Nanobody substitutions against the pyrin domain of human Pyrin and HIN domain-containing protein 1

A tyrosine, with a broad ring and a hydroxyl group, sits on a helix in the pyrin domain of human Pyrin and HIN domain-containing protein 1. This domain is the target, and the site takes in that tyrosine, other helical residues and a stretch of loop. The binder is a nanobody of 119 residues. Every structure and binding effect described here comes from computation, and none has been measured.

Target sequence: MANNYKKIVLLKGLEVINDYHFRIVKSLLSNDLKLNPKMKEEYDKIQIADLMEEKFPGDAGLGKLIEFFKEIPTLGDLAETLKREKLK

Starting nanobody sequence: ELQLVESGGGLVQAGGSLTVSCAASGDLSGVFIMGWSRQAPGKERELVAEILSDGDVNYADTVKGRFTISRDNAKNTLYLQMNSLKPEDTAMYYCAAWVFRGGKFRAHWGQGTQVTVSG

Predicted complex (target, then binder):
């Protein structure tokens, strides 16, 4: 059951945002995912989704992403889309 | 106690230029996005430009090539240089700072400065 949330996080969340916003998201996740500067520079959206699945149980990773997108300029509509996906 | 104070707004002719400023003071720890938004009468507030703490920038499509965001770290001041101004650029311009601290995300806004483009 946990694998369903990784697919939503990756395909409807991380792949939808541009590189600028993806760098913001990596910075916001640094403590939770234990990202050092080299990892922040080099890890792509797939690798971050893999780490989120490993670190966050159930739908907690999707919840984090929704929280971040609600507060990042211009990503509010995406946050609402992810909220609807989470409720399914 | 992060404080943001905008200045430099005013009346300008179409095709003209104007620079607005945002002086930041107080506790700047945790700030990693600063930017400008605007709101015209009867319209929703829209993003204009933003800058990350490492210097990366993002612009709304409606202002690309005409507006430049910059930051003077010695003065803790954010600037928006607006060139080739159009009547549709008329709006209240707001400075914002985005802070992440203690796992919490918080936005801080200034009072706004009015830019009016005539002609």
């Amino acid at each position: 059951m946990a694998n369903n949330y990784k697919k939503i996080v990756l395909l409807k969340g991380l792949e939808v945002i541009n590189d600028y916003h993806f760098r913001i998201v990596k910075s916001l996740l640094s403590n939770d995912l234990k990202l050092n500067p080299k990892m922040k520079e080099e890890y792509d959206k797939i690798q971050i989704a893999d780490l989120m699945e490993e670190k966050f149980p159930g739908d907690a990773g999707l919840g984090k992403l929704i929280e971040f997108f609600k507060e990042i300029p211009t990503l509010g509509d995406l946050a609402e889309t992810l909220k609807r996906e989470k409720l399914k | 106690e992060l404080q943001l104070v905008e200045s430099g707004g005013g009346l300008v002719q179409a095709g003209g230029s104007l620079t607005v400023s945002c002086a930041a003071s107080g506790d700047l720890s945790g700030v990693f996005i600063m930017g400008w938004s605007r709101q015209a009468p009867g319209k929703e507030r829209e993003l204009v430009a933003e800058i990350l703490s490492d210097g990366d920038v993002n612009y709304a499509d409606t202002v690309k090539g005409r507006f430049t965001i910059s930051r003077d770290n010695a003065k803790n001041t954010l600037y928006l240089q607006m060139n080739s101004l159009k009547p549709e650029d008329t709006a209240m311009y707001y400075c914002a700072a985005w802070v992440f601290r203690g796992g919490k995300f918080r936005a801080h806004w200034g009072q706004g400065t009015q830019v009016t483009v005539s002609g």

Residues are numbered sequentially along each chain, with no antibody numbering scheme. Each candidate is compared with the working design, the best so far. At first this is the starting nanobody, which cannot be placed reliably on the target.

Q: What does L52Y do in the binder's CDR2 loop, where Leu52 has no contacts that can be assigned?

A: Predicted affinity stays equally poor, and the substitution is dropped. The tyrosine adds a ring and a hydroxyl, but the nanobody still has no dependable binding position.

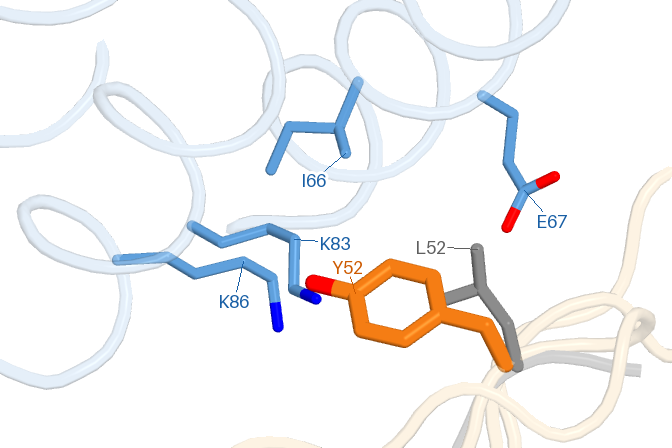
L52Y is shown with the old binder laid onto the new pose, the old side chain in gray, the new one in orange, and target Ile66, Glu67, Lys83 and Lys86 in blue. The close-ups each come from a single predicted structure, whose polar contacts are dashed; the discussion ignores those that don't recur across predictions.

Q: What about D56I, which replaces an acidic CDR2 residue, also without assignable contacts, with a hydrophobic one?

A: This candidate is expected to be just as weak a binder, so the starting sequence remains the working design. Its placement is too uncertain to say what Ile56 touches.

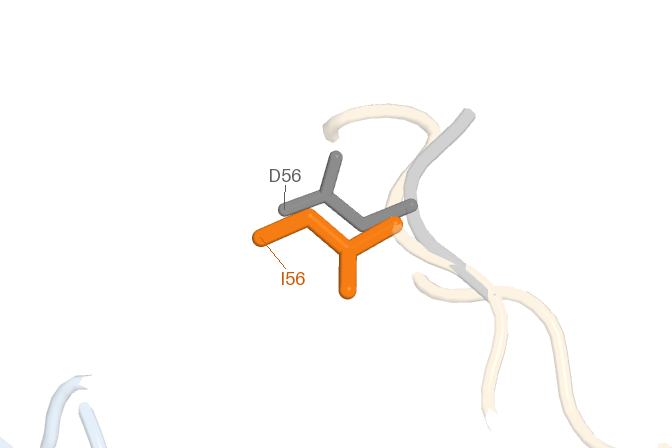
D56I is shown with the old binder laid onto the new pose and no target residue near enough to draw.

Q: Binder Asp54, in the same loop, likewise has no defined partner. How does D54V fare?

A: Predicted affinity rises, and this becomes the working design. The nanobody now has a credible pose, with Val54 just grazing target Arg23. So light a contact does not explain the gain.

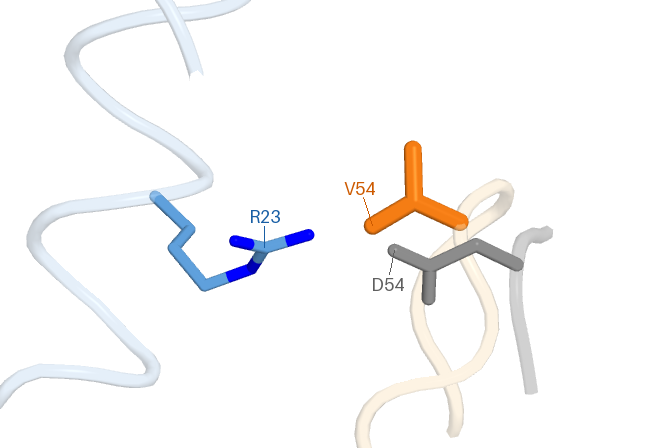
D54V is shown beside target Arg23.

Q: In the binder's CDR3, Phe105 rests against target Leu28, Glu67, Phe68 and Glu71. What follows from F105V?

A: Predicted affinity is probably lower, and Phe105 stays. The pose becomes unreliable again. Valine may be too short to fill the space that the ring occupies.

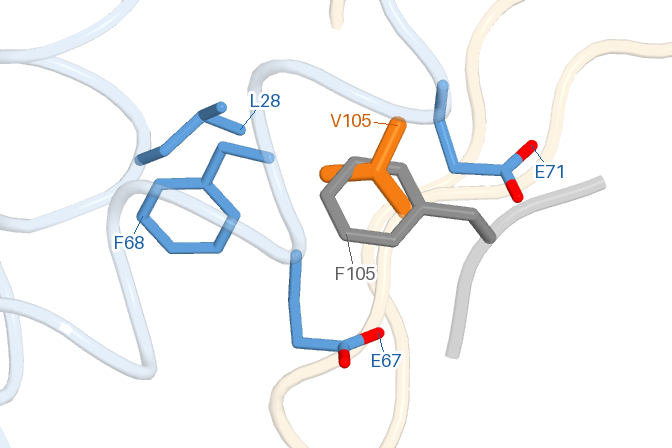
F105V is shown with target Leu28, Glu67, Phe68 and Glu71.

Q: Binder Leu52 lies against target Tyr20 and Ile24, and Phe100 in CDR3 against target Leu28. What happens with L52F and F100K together?

A: Predicted affinity falls sharply, and neither substitution is kept. No trustworthy pose remains. A ring at 52 could crowd the target helix, and a lysine at 100 would bring charge to a hydrophobic surface, but the two effects cannot be separated.

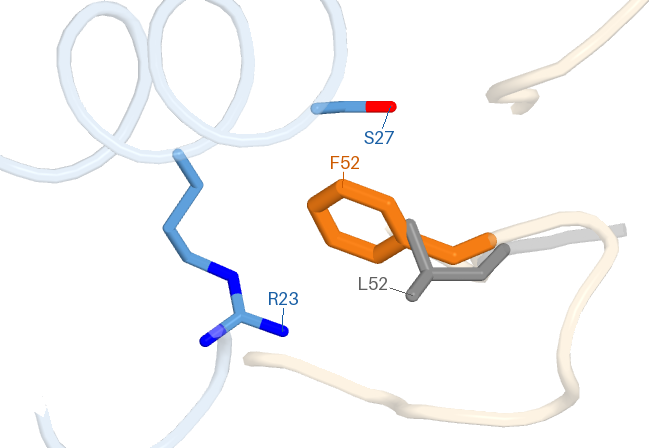
L52F is shown with target Arg23 and Ser27, the old binder laid onto the new pose.

Q: Gly103 in CDR3 only brushes target Glu67. What is the effect of G103Y?

A: The candidate is expected to be a far weaker binder and is set aside. It has no settled position on the target. Glycine allows backbone turns that other residues resist, so tyrosine may distort the loop, or it may simply lack room.

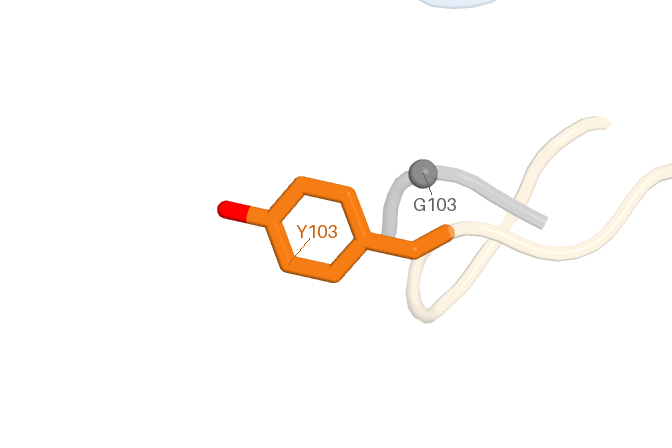
G103Y is shown with the old binder laid onto the new pose and no target residue within drawing range.

Q: What does F105I do, replacing the binder ring that contacts target Leu28, Glu67, Phe68 and Glu71 with a branched side chain?

A: Predicted affinity increases, and Ile105 joins the working design. It sits against target Phe68 and Glu71. Binder Trp98 gains a hydrogen bond to the backbone of target Glu71, and binder Phe100 reaches target Phe68, while binder Ile33 loosens from target Pro73. Isoleucine may be compact enough to let CDR3 settle while supplying bulk that valine lacks.

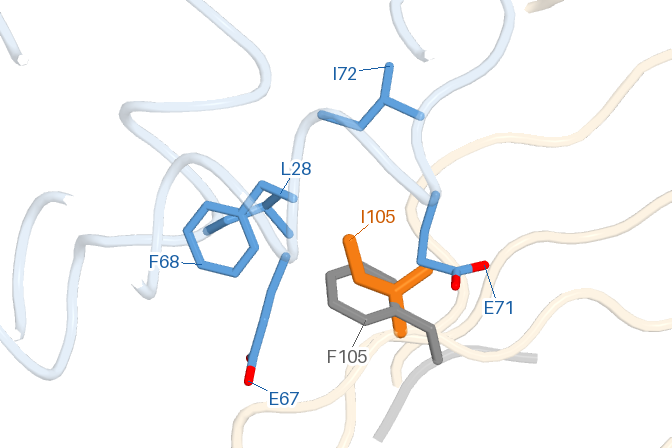
F105I is shown with target Leu28, Glu67, Phe68, Glu71 and Ile72.

Q: In CDR2, Val54 now has no lasting contact and Val57 only skims target Tyr20. How does V54D with V57T compare?

A: Predicted affinity is higher, and both substitutions are carried forward. Asp54 has no steady partner either, and Thr57 skims the same tyrosine, so the contacts offer no explanation. Because position 54 is back to its starting aspartate, valine there appears dispensable in this setting.

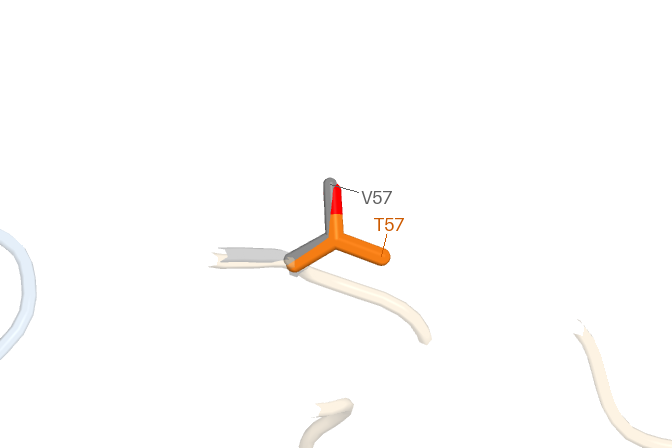
V57T is shown with no target residue close enough to draw.

Q: Ile33 in CDR1 lightly touches target Ile24 and Pro73, while binder Leu52 presses on target Tyr20 and Ile24. What comes of I33L with L52T?

A: Predicted affinity rises by a large margin, and the pair enters the working design. Leu33 now rests on target Pro73, and Thr52 keeps both of its predecessor's partners. Leucine's different branching may suit the proline ring, and the smaller threonine may let CDR2 sit more comfortably against the helix. Neither substitution can be credited alone.

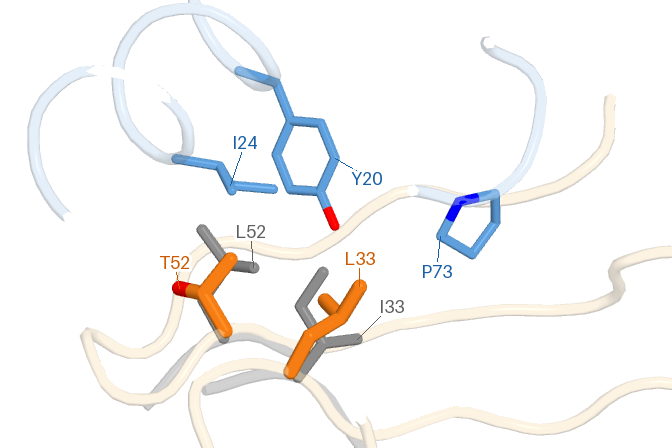
L52T and I33L are shown with target Tyr20, Ile24 and Pro73.

Q: Binder Asp56 lies against target Tyr20 and forms a salt bridge with target Arg23, while binder Ile105 contacts target Phe68 and Glu71. What do D56S and I105V do?

A: This is expected to be a weaker binder, so the working design stands. Ser56 keeps the tyrosine contact but trades the salt bridge for a hydrogen bond. Val105 touches target Leu28, Phe68 and Glu71, and binder Trp98 adds packing against that glutamate. The lost charge pairing or the smaller side chain at 105 may outweigh these added contacts.

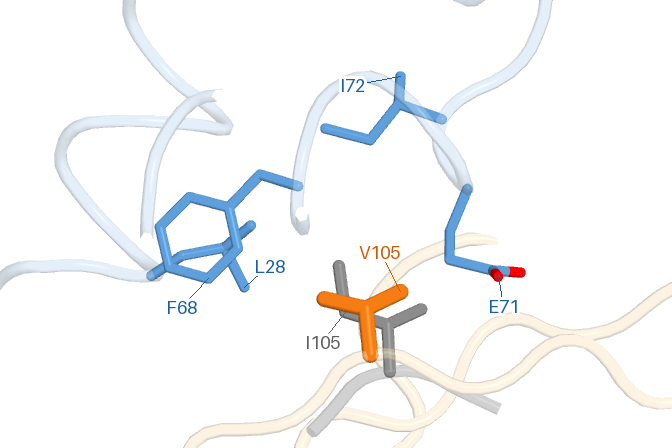
I105V is shown with target Leu28, Phe68, Glu71 and Ile72.

Q: With binder Asp56 on target Tyr20 and Arg23, and binder Phe100 on target Leu28 and Phe68, what is the result of D56E plus F100I?

A: Predicted affinity decreases steeply, and both are discarded. Glu56 retains the tyrosine contact and the salt bridge, and Ile100 meets the same partners as the ring did. The contacts therefore do not account for the loss, although a longer acid or a smaller hydrophobic group could fit those partners less well.

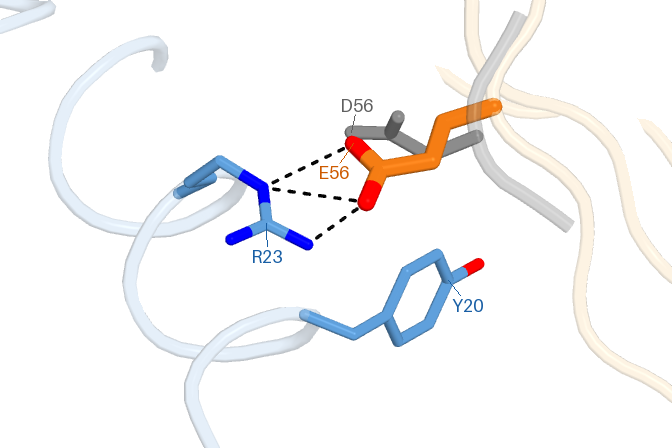
D56E is shown with target Tyr20 and Arg23.

Q: Glu50 in CDR2 both hydrogen-bonds to target Tyr20 and leans on it, and binder Ile105 meets target Phe68 and Glu71. How do E50T and I105K fare?

A: Predicted affinity is much lower, and neither is adopted. Thr50 keeps only the hydrogen bond, and Lys105 touches only target Glu71. Binder Trp98 loses its backbone hydrogen bond, and binder Phe100 leaves target Leu28. In CDR1, Phe32 gains target Glu71 and Ile72, and Leu33 gains target Ile24. A charge at 105 may unseat CDR3, though reduced packing at 50 could also contribute.

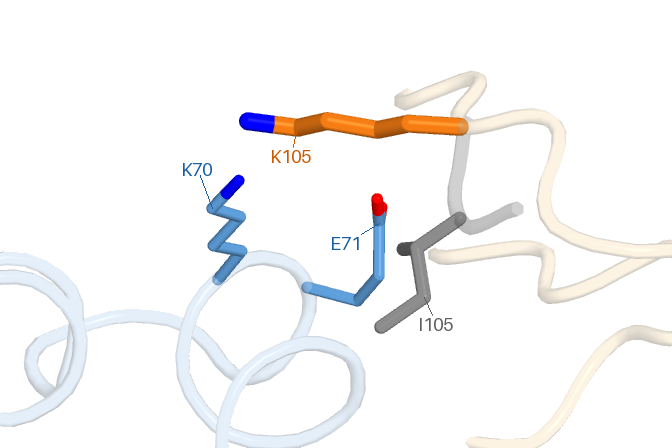
I105K is shown with target Lys70 and Glu71, the old binder laid onto the new pose.

Q: Binder Asp56 pairs with target Arg23 and contacts target Tyr20, which binder Thr57 scarcely reaches. What about D56L with T57W?

A: Predicted affinity is about the same, and the working design is retained. Leu56 lies against both target residues without a salt bridge, while Trp57 still only grazes the tyrosine. Hydrophobic packing may stand in for the charge pair, unless the two substitutions offset each other.

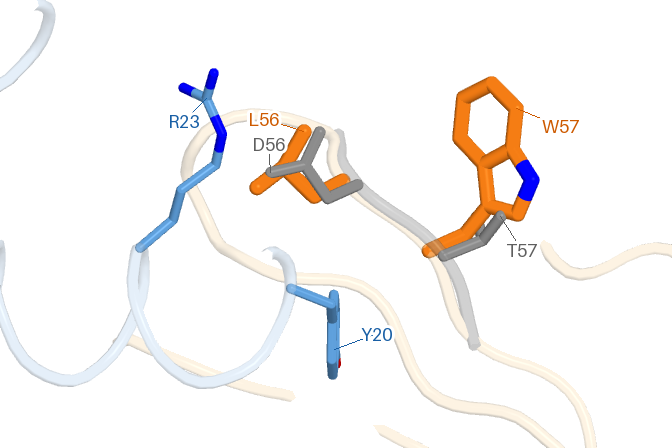
D56L and T57W are shown with target Tyr20 and Arg23.

Q: What does F100I do alone, removing the binder ring that rests on target Leu28 and Phe68?

A: Predicted affinity falls, so Phe100 stays. Ile100 reaches both partners, but a flat aromatic ring probably covers them better. The loss is smaller than when D56E accompanies F100I, suggesting that the longer acid adds a cost in that pair.

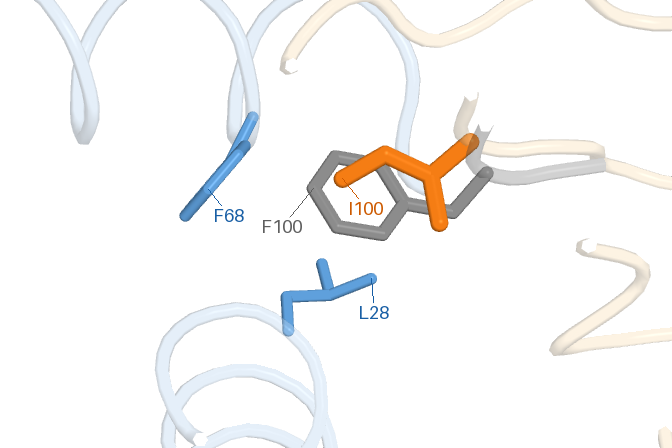
F100I is shown with target Leu28 and Phe68.

Q: How does I105P compare, at the binder position that contacts target Phe68 and Glu71?

A: A weaker binder is expected, and Ile105 is kept. Pro105 touches the same two residues, and binder Glu50 gains contact with target Pro73. The contacts leave the loss unexplained, but proline's rigid backbone may strain CDR3.

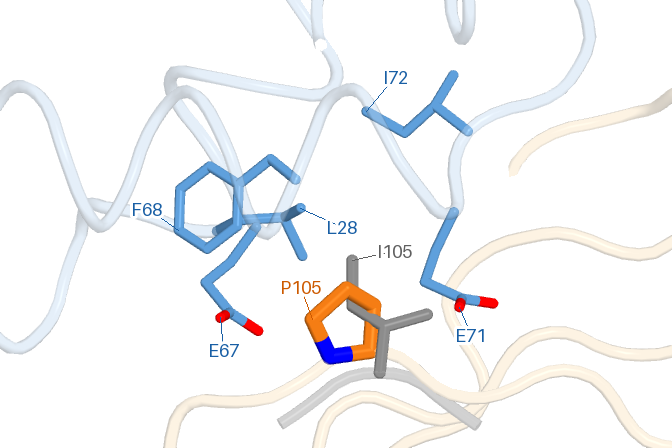
I105P is shown with target Leu28, Glu67, Phe68, Glu71 and Ile72.

Q: Asn58 in CDR2 sits against target Tyr20. What happens with N58F?

A: Predicted affinity is essentially unchanged, and Asn58 remains. Phe58 contacts the same tyrosine, while binder Glu50 shifts its packing from target Tyr20 to target Pro73. The new ring may merely exchange one contact for another.

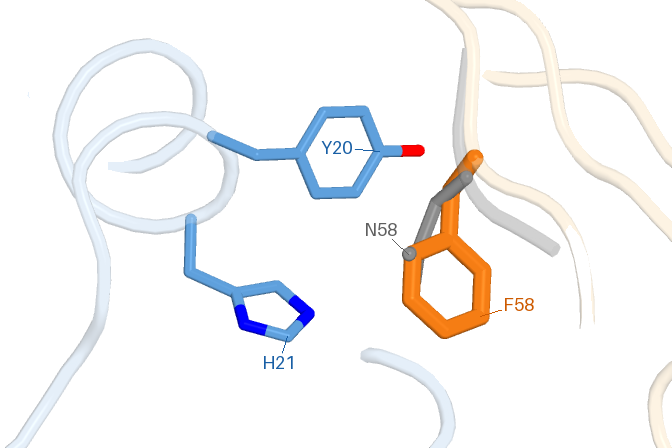
N58F is shown with target Tyr20 and His21.

The best design overall is the working design carrying I33L, L52T, V57T and F105I. Its predicted affinity is far higher than that of the starting nanobody, and its interface is modelled with confidence.

Final nanobody sequence: ELQLVESGGGLVQAGGSLTVSCAASGDLSGVFLMGWSRQAPGKERELVAEITSDGDTNYADTVKGRFTISRDNAKNTLYLQMNSLKPEDTAMYYCAAWVFRGGKIRAHWGQGTQVTVSG

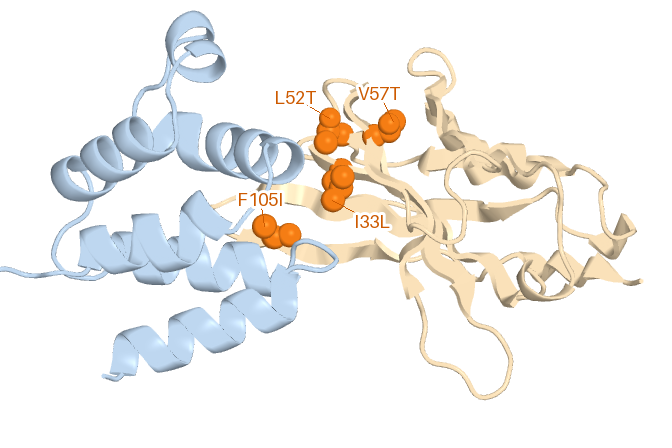
The whole final complex is shown with the target in pale blue, the binder in pale orange, and the side chains that differ from the start as orange spheres.

For this target, the predictions favor a CDR2 that surrounds target Tyr20 with modest side chains. Binder Glu50 supplies a hydrogen bond, Asn58 lies alongside, and a compact Thr52 also reaches target Ile24. Binder Asp56 adds a salt bridge to target Arg23, although leucine is tolerated there in company with Trp57. On the target's loop, binder Leu33 and Trp98 cover Pro73, and the framework's Leu47 meets target Thr74.

Around target Leu28 and Phe68, the predictions favor hydrophobic side chains of particular shapes: an aromatic ring at binder position 100 and isoleucine at 105. Binder Phe32 spans target Ile24 and Leu28, and binder Trp98 hydrogen-bonds to the backbone of target Glu71. The predictions argue against tyrosine at binder position 103, isoleucine at 100, and proline or probably valine at 105. Less directly, paired substitutions count against lysine at 100 or 105, an aromatic ring at 52 and glutamate at 56.